The target is a putative kinase from Micrococcales: MSSVSPATPPVRVVLLCGPAGSGKSYLARAMAREGWVRLSIDELAWEQGLRHHPLPDERLARLNEELQDRLLATVARGDDVVVDASFWSRRRREDYRSLPYPRAVEVEVWYLRTPEPVLRTRIAARTNSGPDDVALTQDVLTGFLAGFEVPTPDEGRLRVIDADEG

The starting binder is a nanobody, numbered sequentially along its chain: QVQLVESGGGLVQPGGSLRLSCAASGFSLSNYWNYWVRQAPGKGPEWLSHMSDDGSSIKYTDSVKGRFTISRDNAKNTLYLQMNSLKPDDTAVYYCVALLPDLGYSLYWGQGTQVTVSS

Predicted complex (target, then binder):
């Protein structure tokens, strides 16, 4: 019995998108309390003892593979799932939309739009100074944030969420 | 062991050129976003340029656009910054930075290489 009935609702897959400090983990945990399965790349890294960057290529590849394997297994069970990773790049979002899901899915990117001053504060608090007293300035933070690829509707289903200031 | 090592700095006259290298070992630069950052004496660090992990997105700060070029040789696992038309204001320590935005915004910095532009 491999076929899915046409009346079976698709499994919902939500990809949380936003730079560090946007509130993704807070939202993902709230969704988990409401019955969603939460998959977090940071928690997977912690489980595997991955504490320091950069990661060797094999470890990074295994981490990404494990996240995808858990996602596919969750969908196979028929469980709605939220993936708590930054989904910073359009390519990563497109890759996850096109994964070989074992059941009918609705994949939607939820973009957490956070005011830039809030992002800068949260990112600075999370990333220590560089080596030998190199401090993260606002200019450096602006440069790092400029790499974030804001999702657009031509990629696929998209929901924009304005995160509260707090 | 995981390392980023910058080289190619030195003393150069105004109007001159230098090519900086950042050699990575223990990991592939193409799995990370790569950045050049500099710190001039008595000033805070300044972002100059970045390249996305797959090389499809390249950006520059206005003050270096048209004079500096970022590139990467994946076979040599080395990031480059070609610096032309150098000015005294370009005097700084230059750092290579690797960023993995999906994993806690993890940043890894090289040790830096000194560039001095002096007439």
């Amino acid at each position: 019995m491999s076929s899915v009935s046409p009346a079976t609702p698709p499994v919902r897959v939500v990809l949380l998108c936003g730079p560090a400090g946007s509130g993704k983990s807070y939202l993902a945990r709230a969704m988990a309390r409401e019955g969603w399965v939460r998959l977090s790349i940071d928690e997977l890294a912690w489980e595997q003892g991955l504490r320091h960057h950069p990661l060797p290529d094999e470890r990074l590849a295994r981490l990404n593979e494990e996240l995808q394997d858990r996602l596919l297994a969750t969908v196979a069970r028929g469980d709605d799932v939220v993936v708590d990773a930054s989904f910073w790049s359009r390519r990563r979002r497109e890759d996850y939309r096109s994964l070989p899901y074992p059941r009918a899915v609705e994949v939607e990117v939820w973009y957490l739009r956070t005011p830039e001053p809030v992002l800068r504060t949260r990112i600075a608090a999370r990333t220590n100074s560089g080596p030998d007293d190199v401090a993260l300035t606002q200019d450096v933070l602006t440069g790092f944030l400029a790499g974030f690829e804001v999702p657009t509707p031509d990629e696929g289903r998209l929901r924009v969420i304005d995160a509260d200031e707090g | 062991q995981v390392q980023l090592v910058e080289s190619g700095g030195g003393l150069v006259q105004p109007g001159g050129s230098l090519r900086l290298s950042c050699a990575a070992s223990g990991f592939s630069l193409s799995n990370y976003w790569n950045y050049w950052v500099r710190q001039a004496p008595g000033k805070g660090p300044e972002w100059l340029s970045h390249m996305s992990d797959d090389g499809s997105s390249i950006k520059y700060t206005d003050s270096v656009k048209g004079r500096f070029t970022i590139s990467r040789d994946n076979a040599k696992n080395t990031l480059y910054l070609q610096m032309n038309s150098l000015k005294p204001d370009d005097t700084a320590v230059y750092y290579c930075v690797a960023l993995l935005p999906d994993l806690g915004y993890s940043l890894y910095w090289g040790q830096g290489t000194q560039v001095t532009v002096s007439s």

Every structure and effect described here is computed, not measured.

## Design 1

What happens to binding in the S28E+N31Y+P101I+Y105L variant? It likely drops sharply. In the starting binder, S28 and N31 hydrogen-bond to target D57, while P101 and Y105 rest against target W88. The variant cannot be placed reliably, so we cannot single out a cause. The starting sequence remains our working design.

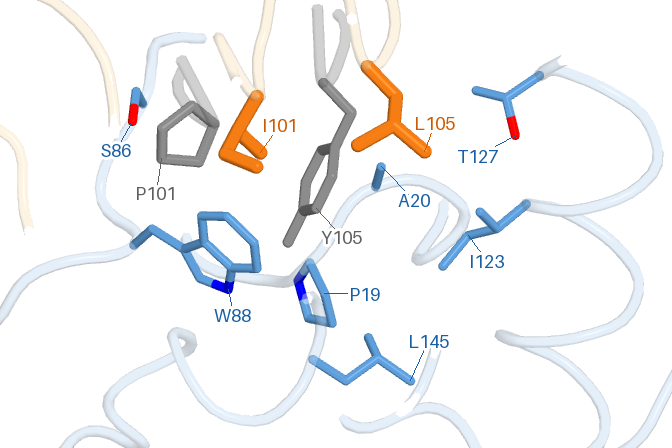
Y105L and P101I near target A20, S86 and W88, with old side chains gray, new ones orange and target residues blue. Throughout, dashed lines are the polar contacts of just the one model drawn; the discussion ignores those that don't recur across predictions.

## Design 2

What does Y108V do to affinity? Nothing meaningful; predicted affinity holds steady. Valine meets target P54 as tyrosine does, suggesting that this CDR3 contact needs no aromatic ring. We keep Y108.

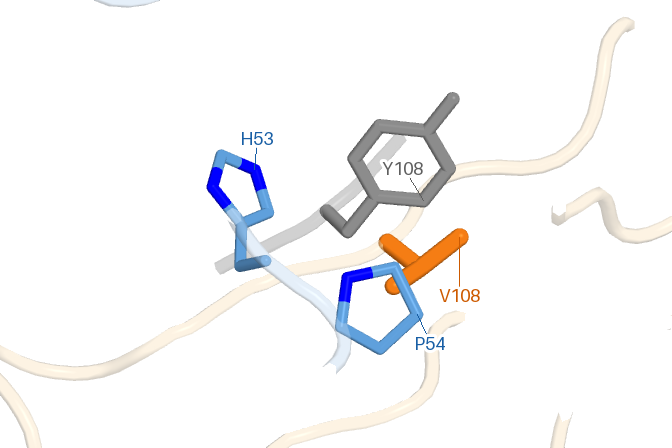
Y108V beside target H53 and P54.

## Design 3

What verdict would you give D53S+Y105L? Neutral; modelled binding is flat. In CDR2, serine gives up a salt bridge to target R91. In CDR3, leucine still touches target W88 but trades P19 and A20 for I123. The mutations may be harmless or may offset each other, and neither is kept.

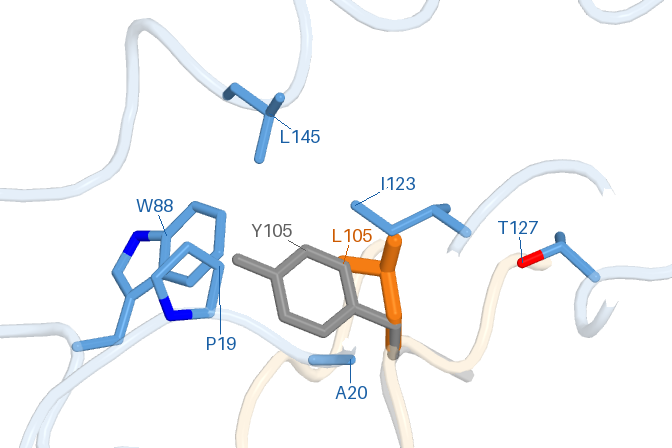
Y105L among target P19, A20, W88 and I123.

## Design 4

Does G26F+H50V bind better or worse than the working design? Better, by prediction, and both mutations carry forward. Position 26 in CDR1 only grazes the target, before and after. In CDR2, valine keeps histidine's contact with target G147, while binder Y35 gains packing against target G143, and binder W47 against target D139 and A146. A smaller, nonpolar residue may let these neighbours settle onto the helix, though neither mutation is tested alone.

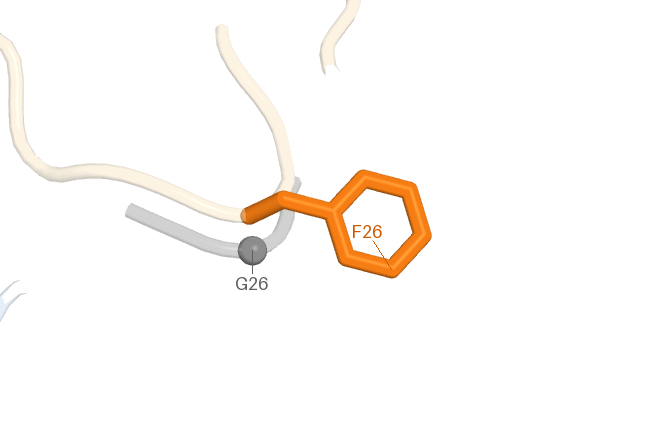
G26F, with no target residue close enough to draw.

## Design 5

What happens to binding with Y105W? It likely goes up. In the working design, this CDR3 tyrosine touches target A20 and I123. Tryptophan retains those contacts, adds W88, T127 and F144, and hydrogen-bonds to T127. Its larger ring system probably fills this largely hydrophobic pocket more completely. W105 joins the working design.

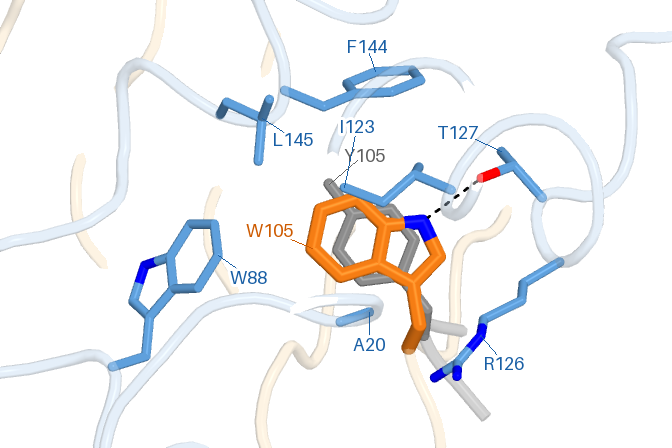
Y105W among target A20, W88, I123, T127 and F144.

## Design 6

What does I58T do to affinity? Predicted affinity barely moves. Neither isoleucine nor threonine makes lasting contact with the target from this CDR2 position, which probably explains the indifference. The working design is unchanged.

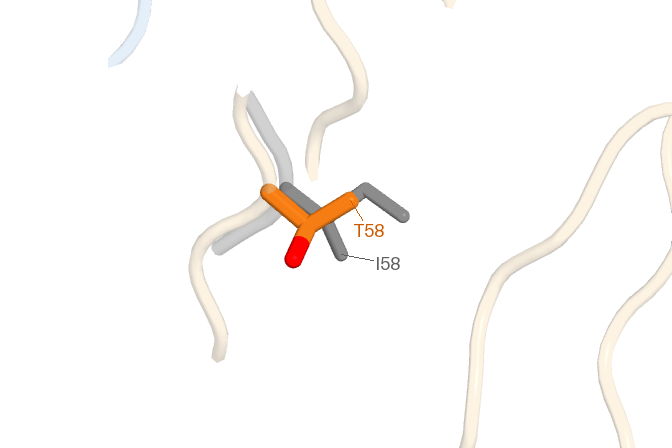
I58T, with no target residue near enough to show.

## Design 7

How would you judge S28R+D54E+P101R+Y108H? Unfavourable; modelled binding falls steeply, and all four are dropped. In CDR2, D54's salt bridge to target R91 disappears, and the glutamate sits near target E149, where like charges may repel. Binder R28 loses the side-chain hydrogen bond to target D57, and H108 loses contact with target H53. Binder R101 gains hydrogen bonds to target S86 and F144, so new bonds alone promise no improvement.

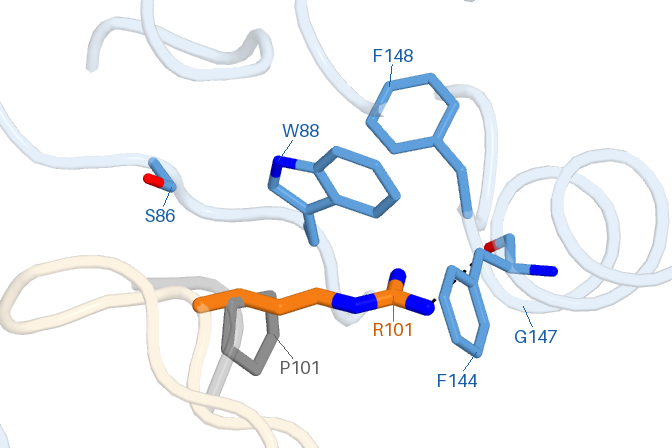
P101R near target S86, W88 and F144.

## Design 8

Does D53A+L100D+W105A+L107D leave binding better or worse? Far worse, in the prediction, so none is retained. Binder position 53 has no stable contact either way. In CDR3, A105 gives up tryptophan's pocket contacts, D100 loses target L60, and D107 puts a charge against target F144. Stripping hydrophobic bulk from this loop plausibly costs more than new backbone hydrogen bonds to target R126 and S129 repay.

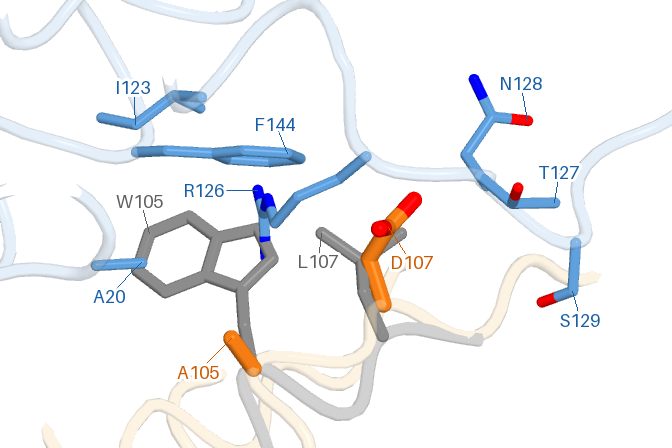
W105A and L107D near target I123, R126, T127, S129 and F144.

## Design 9

What becomes of binding with S28A+Y35A? It likely plummets, and the working design stands. These CDR1 mutations remove the serine hydroxyl that bonds to target D57 and the tyrosine that lies against target G143 and F144, bonding to the latter's backbone. No dependable arrangement emerges, and this pair alone cannot tell us which loss matters more.

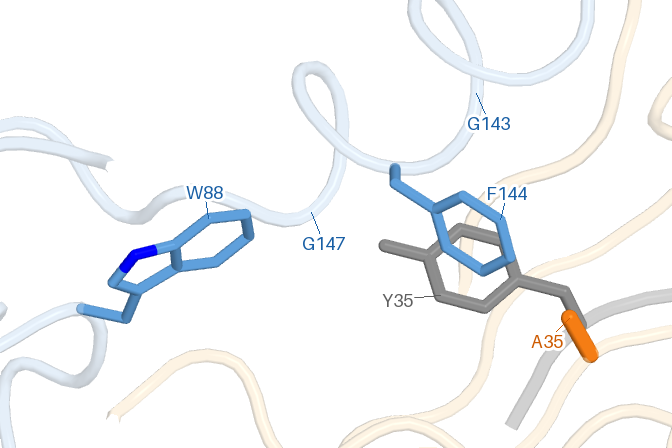
Y35A near target W88, G143, F144 and G147.

## Design 10

What does S28I+V50A+K59M+Y108F do to affinity? It lowers predicted affinity greatly, so we keep none of it. In CDR2, methionine touches target G147 but lacks lysine's hydrogen bond to the A146 backbone, and A50 only brushes the helix. Binder I28 loses the side-chain bond to target D57, and F108 loses target H53. The binder also shifts, pulling its Y35 off target F144, which may matter more than any local change.

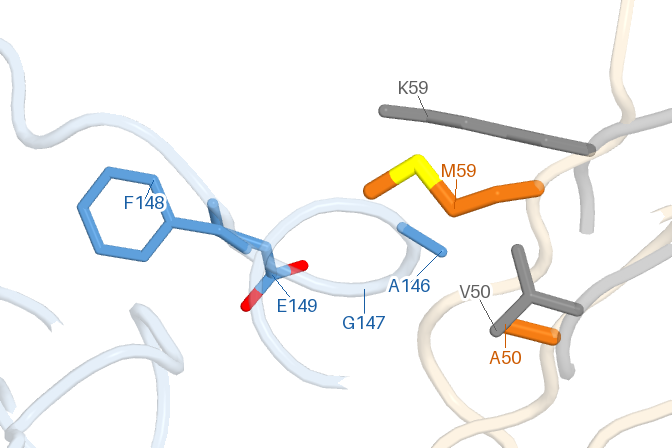
K59M and V50A beside target A146 and G147.

## Design 11

What is your verdict on N31P+S57E+V97A+S106Y? Strongly unfavourable for computed binding, so the set is discarded. Without a trustworthy structure, we can only infer from the old contacts. Proline removes the CDR1 side chain that bonds to target D57, and glutamate brings negative charge toward target E149. In CDR3, alanine trims a side chain resting on target F144, while tyrosine adds bulk near target H53.

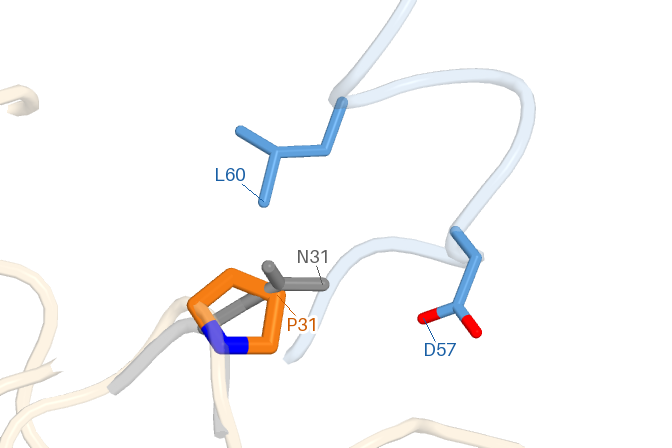
N31P beside target D57 and L60.

## Design 12

Is D54F+S57Y+I58T+L107I better or worse than the working design? Its predicted binding is better, and all four carry forward. In CDR2, F54 exchanges a salt bridge with target R91 for packing across S89, R91 and R92. Where serine merely skims target E149, binder Y57 lies against it and G147, and hydrogen-bonds to the A146 backbone. Binder T58 stays out of contact, and I107 keeps target F144 but loses T127. The aromatic rings plausibly supply the gain, though neither is isolated.

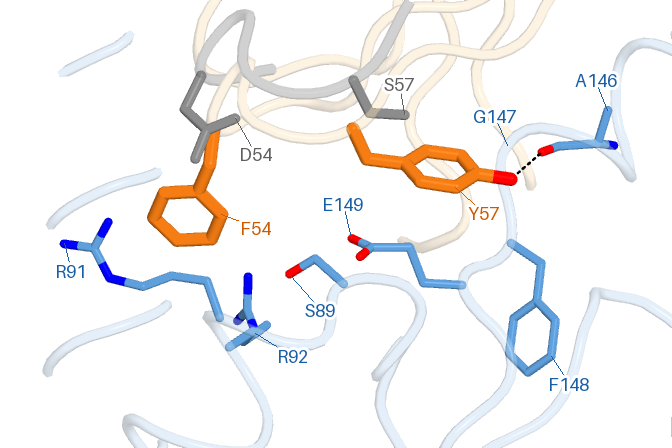
D54F and S57Y near target S89, R91, R92, A146, G147 and E149.

## Design 13

Where does binding go with Y32L+Y35K+L99G+Y108L? Likely far down, leaving the working design in place. Binder Y35 and L99 both cover target F144, so substituting a charge and a glycine probably disrupts a hydrophobic cluster. Binder Y32 and Y108 lie by target P54, the former only loosely. The variant's own contacts are too uncertain to read.

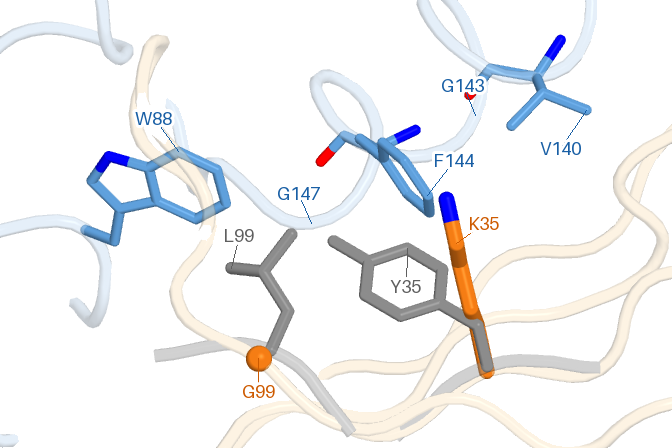
Y35K and L99G, overlaid on the earlier design's pose, near target W88, G143 and F144.

## Design 14

How does Y35N+V50T+S52G+Y57V affect affinity? It is expected to lower it substantially, and nothing is kept. Binder N35 and V57 still touch target F144 and E149, respectively, but lose the tyrosines' hydrogen bonds to the target backbone. Binder T50 barely reaches the helix, and G52 loses a marginal contact. Framework P45 and W47 lose hydrogen bonds to target T137 and D139, suggesting that this whole face loosens.

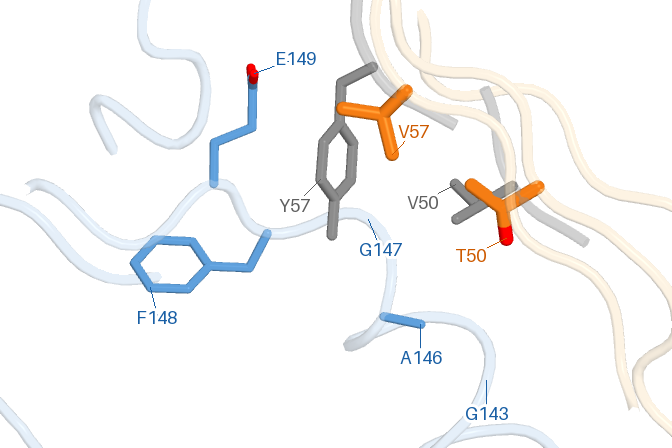
Y57V and V50T near target G143, A146, G147 and E149.

## Design 15

What verdict does S28K deserve? Neutral; predicted binding stays level, and we keep S28. Lysine loses serine's side-chain hydrogen bond to target D57, but rests against that residue and preserves the backbone bond. The hydroxyl therefore looks dispensable, hinting that the earlier losses involving S28 owe more to the accompanying mutations.

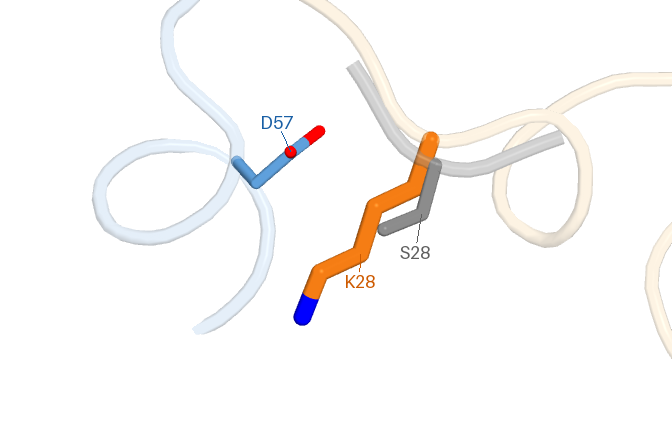
S28K beside target D57.

## What this target wants

The best design, predicted to bind far better than the start, carries G26F+H50V+D54F+S57Y+I58T+Y105W+L107I: QVQLVESGGGLVQPGGSLRLSCAASFFSLSNYWNYWVRQAPGKGPEWLSVMSDFGSYTKYTDSVKGRFTISRDNAKNTLYLQMNSLKPDDTAVYYCVALLPDLGWSIYWGQGTQVTVSS

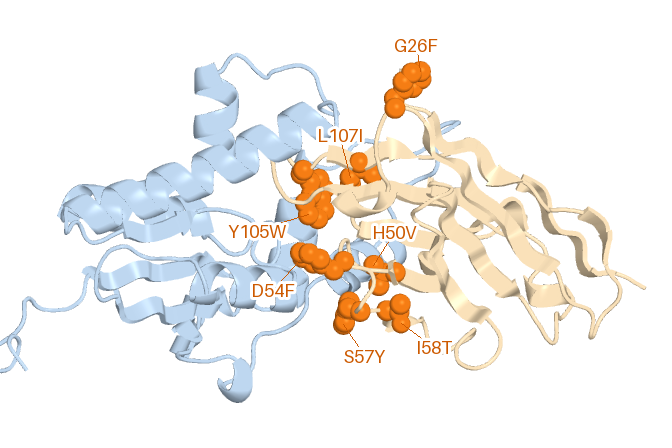
The final complex, with the target pale blue, the binder pale orange and side chains that differ from the start as orange spheres.

The predictions favour hydrophobic coverage of target W88 and F144. The clearest evidence is for tryptophan at binder position 105, the only improvement traced to a single mutation. Binder W33, Y35, V97, L99, P101 and I107 complete this patch.

In CDR2, they favour a small nonpolar residue at 50 and aromatics at 54 and 57, although each arrives with other mutations. Framework P45, W47, Y95 and W109 extend the interface, while polar N31 and the backbone at 28 hold target D57. Positions 28, 58 and 108 tolerate the single mutations tried.

The predictions argue against shrinking or charging the hydrophobic CDR3 residues, placing acidic side chains near target E149, and replacing binder Y35. These warnings all rest on combined mutations, but every design lacking Y35 is predicted to bind far worse.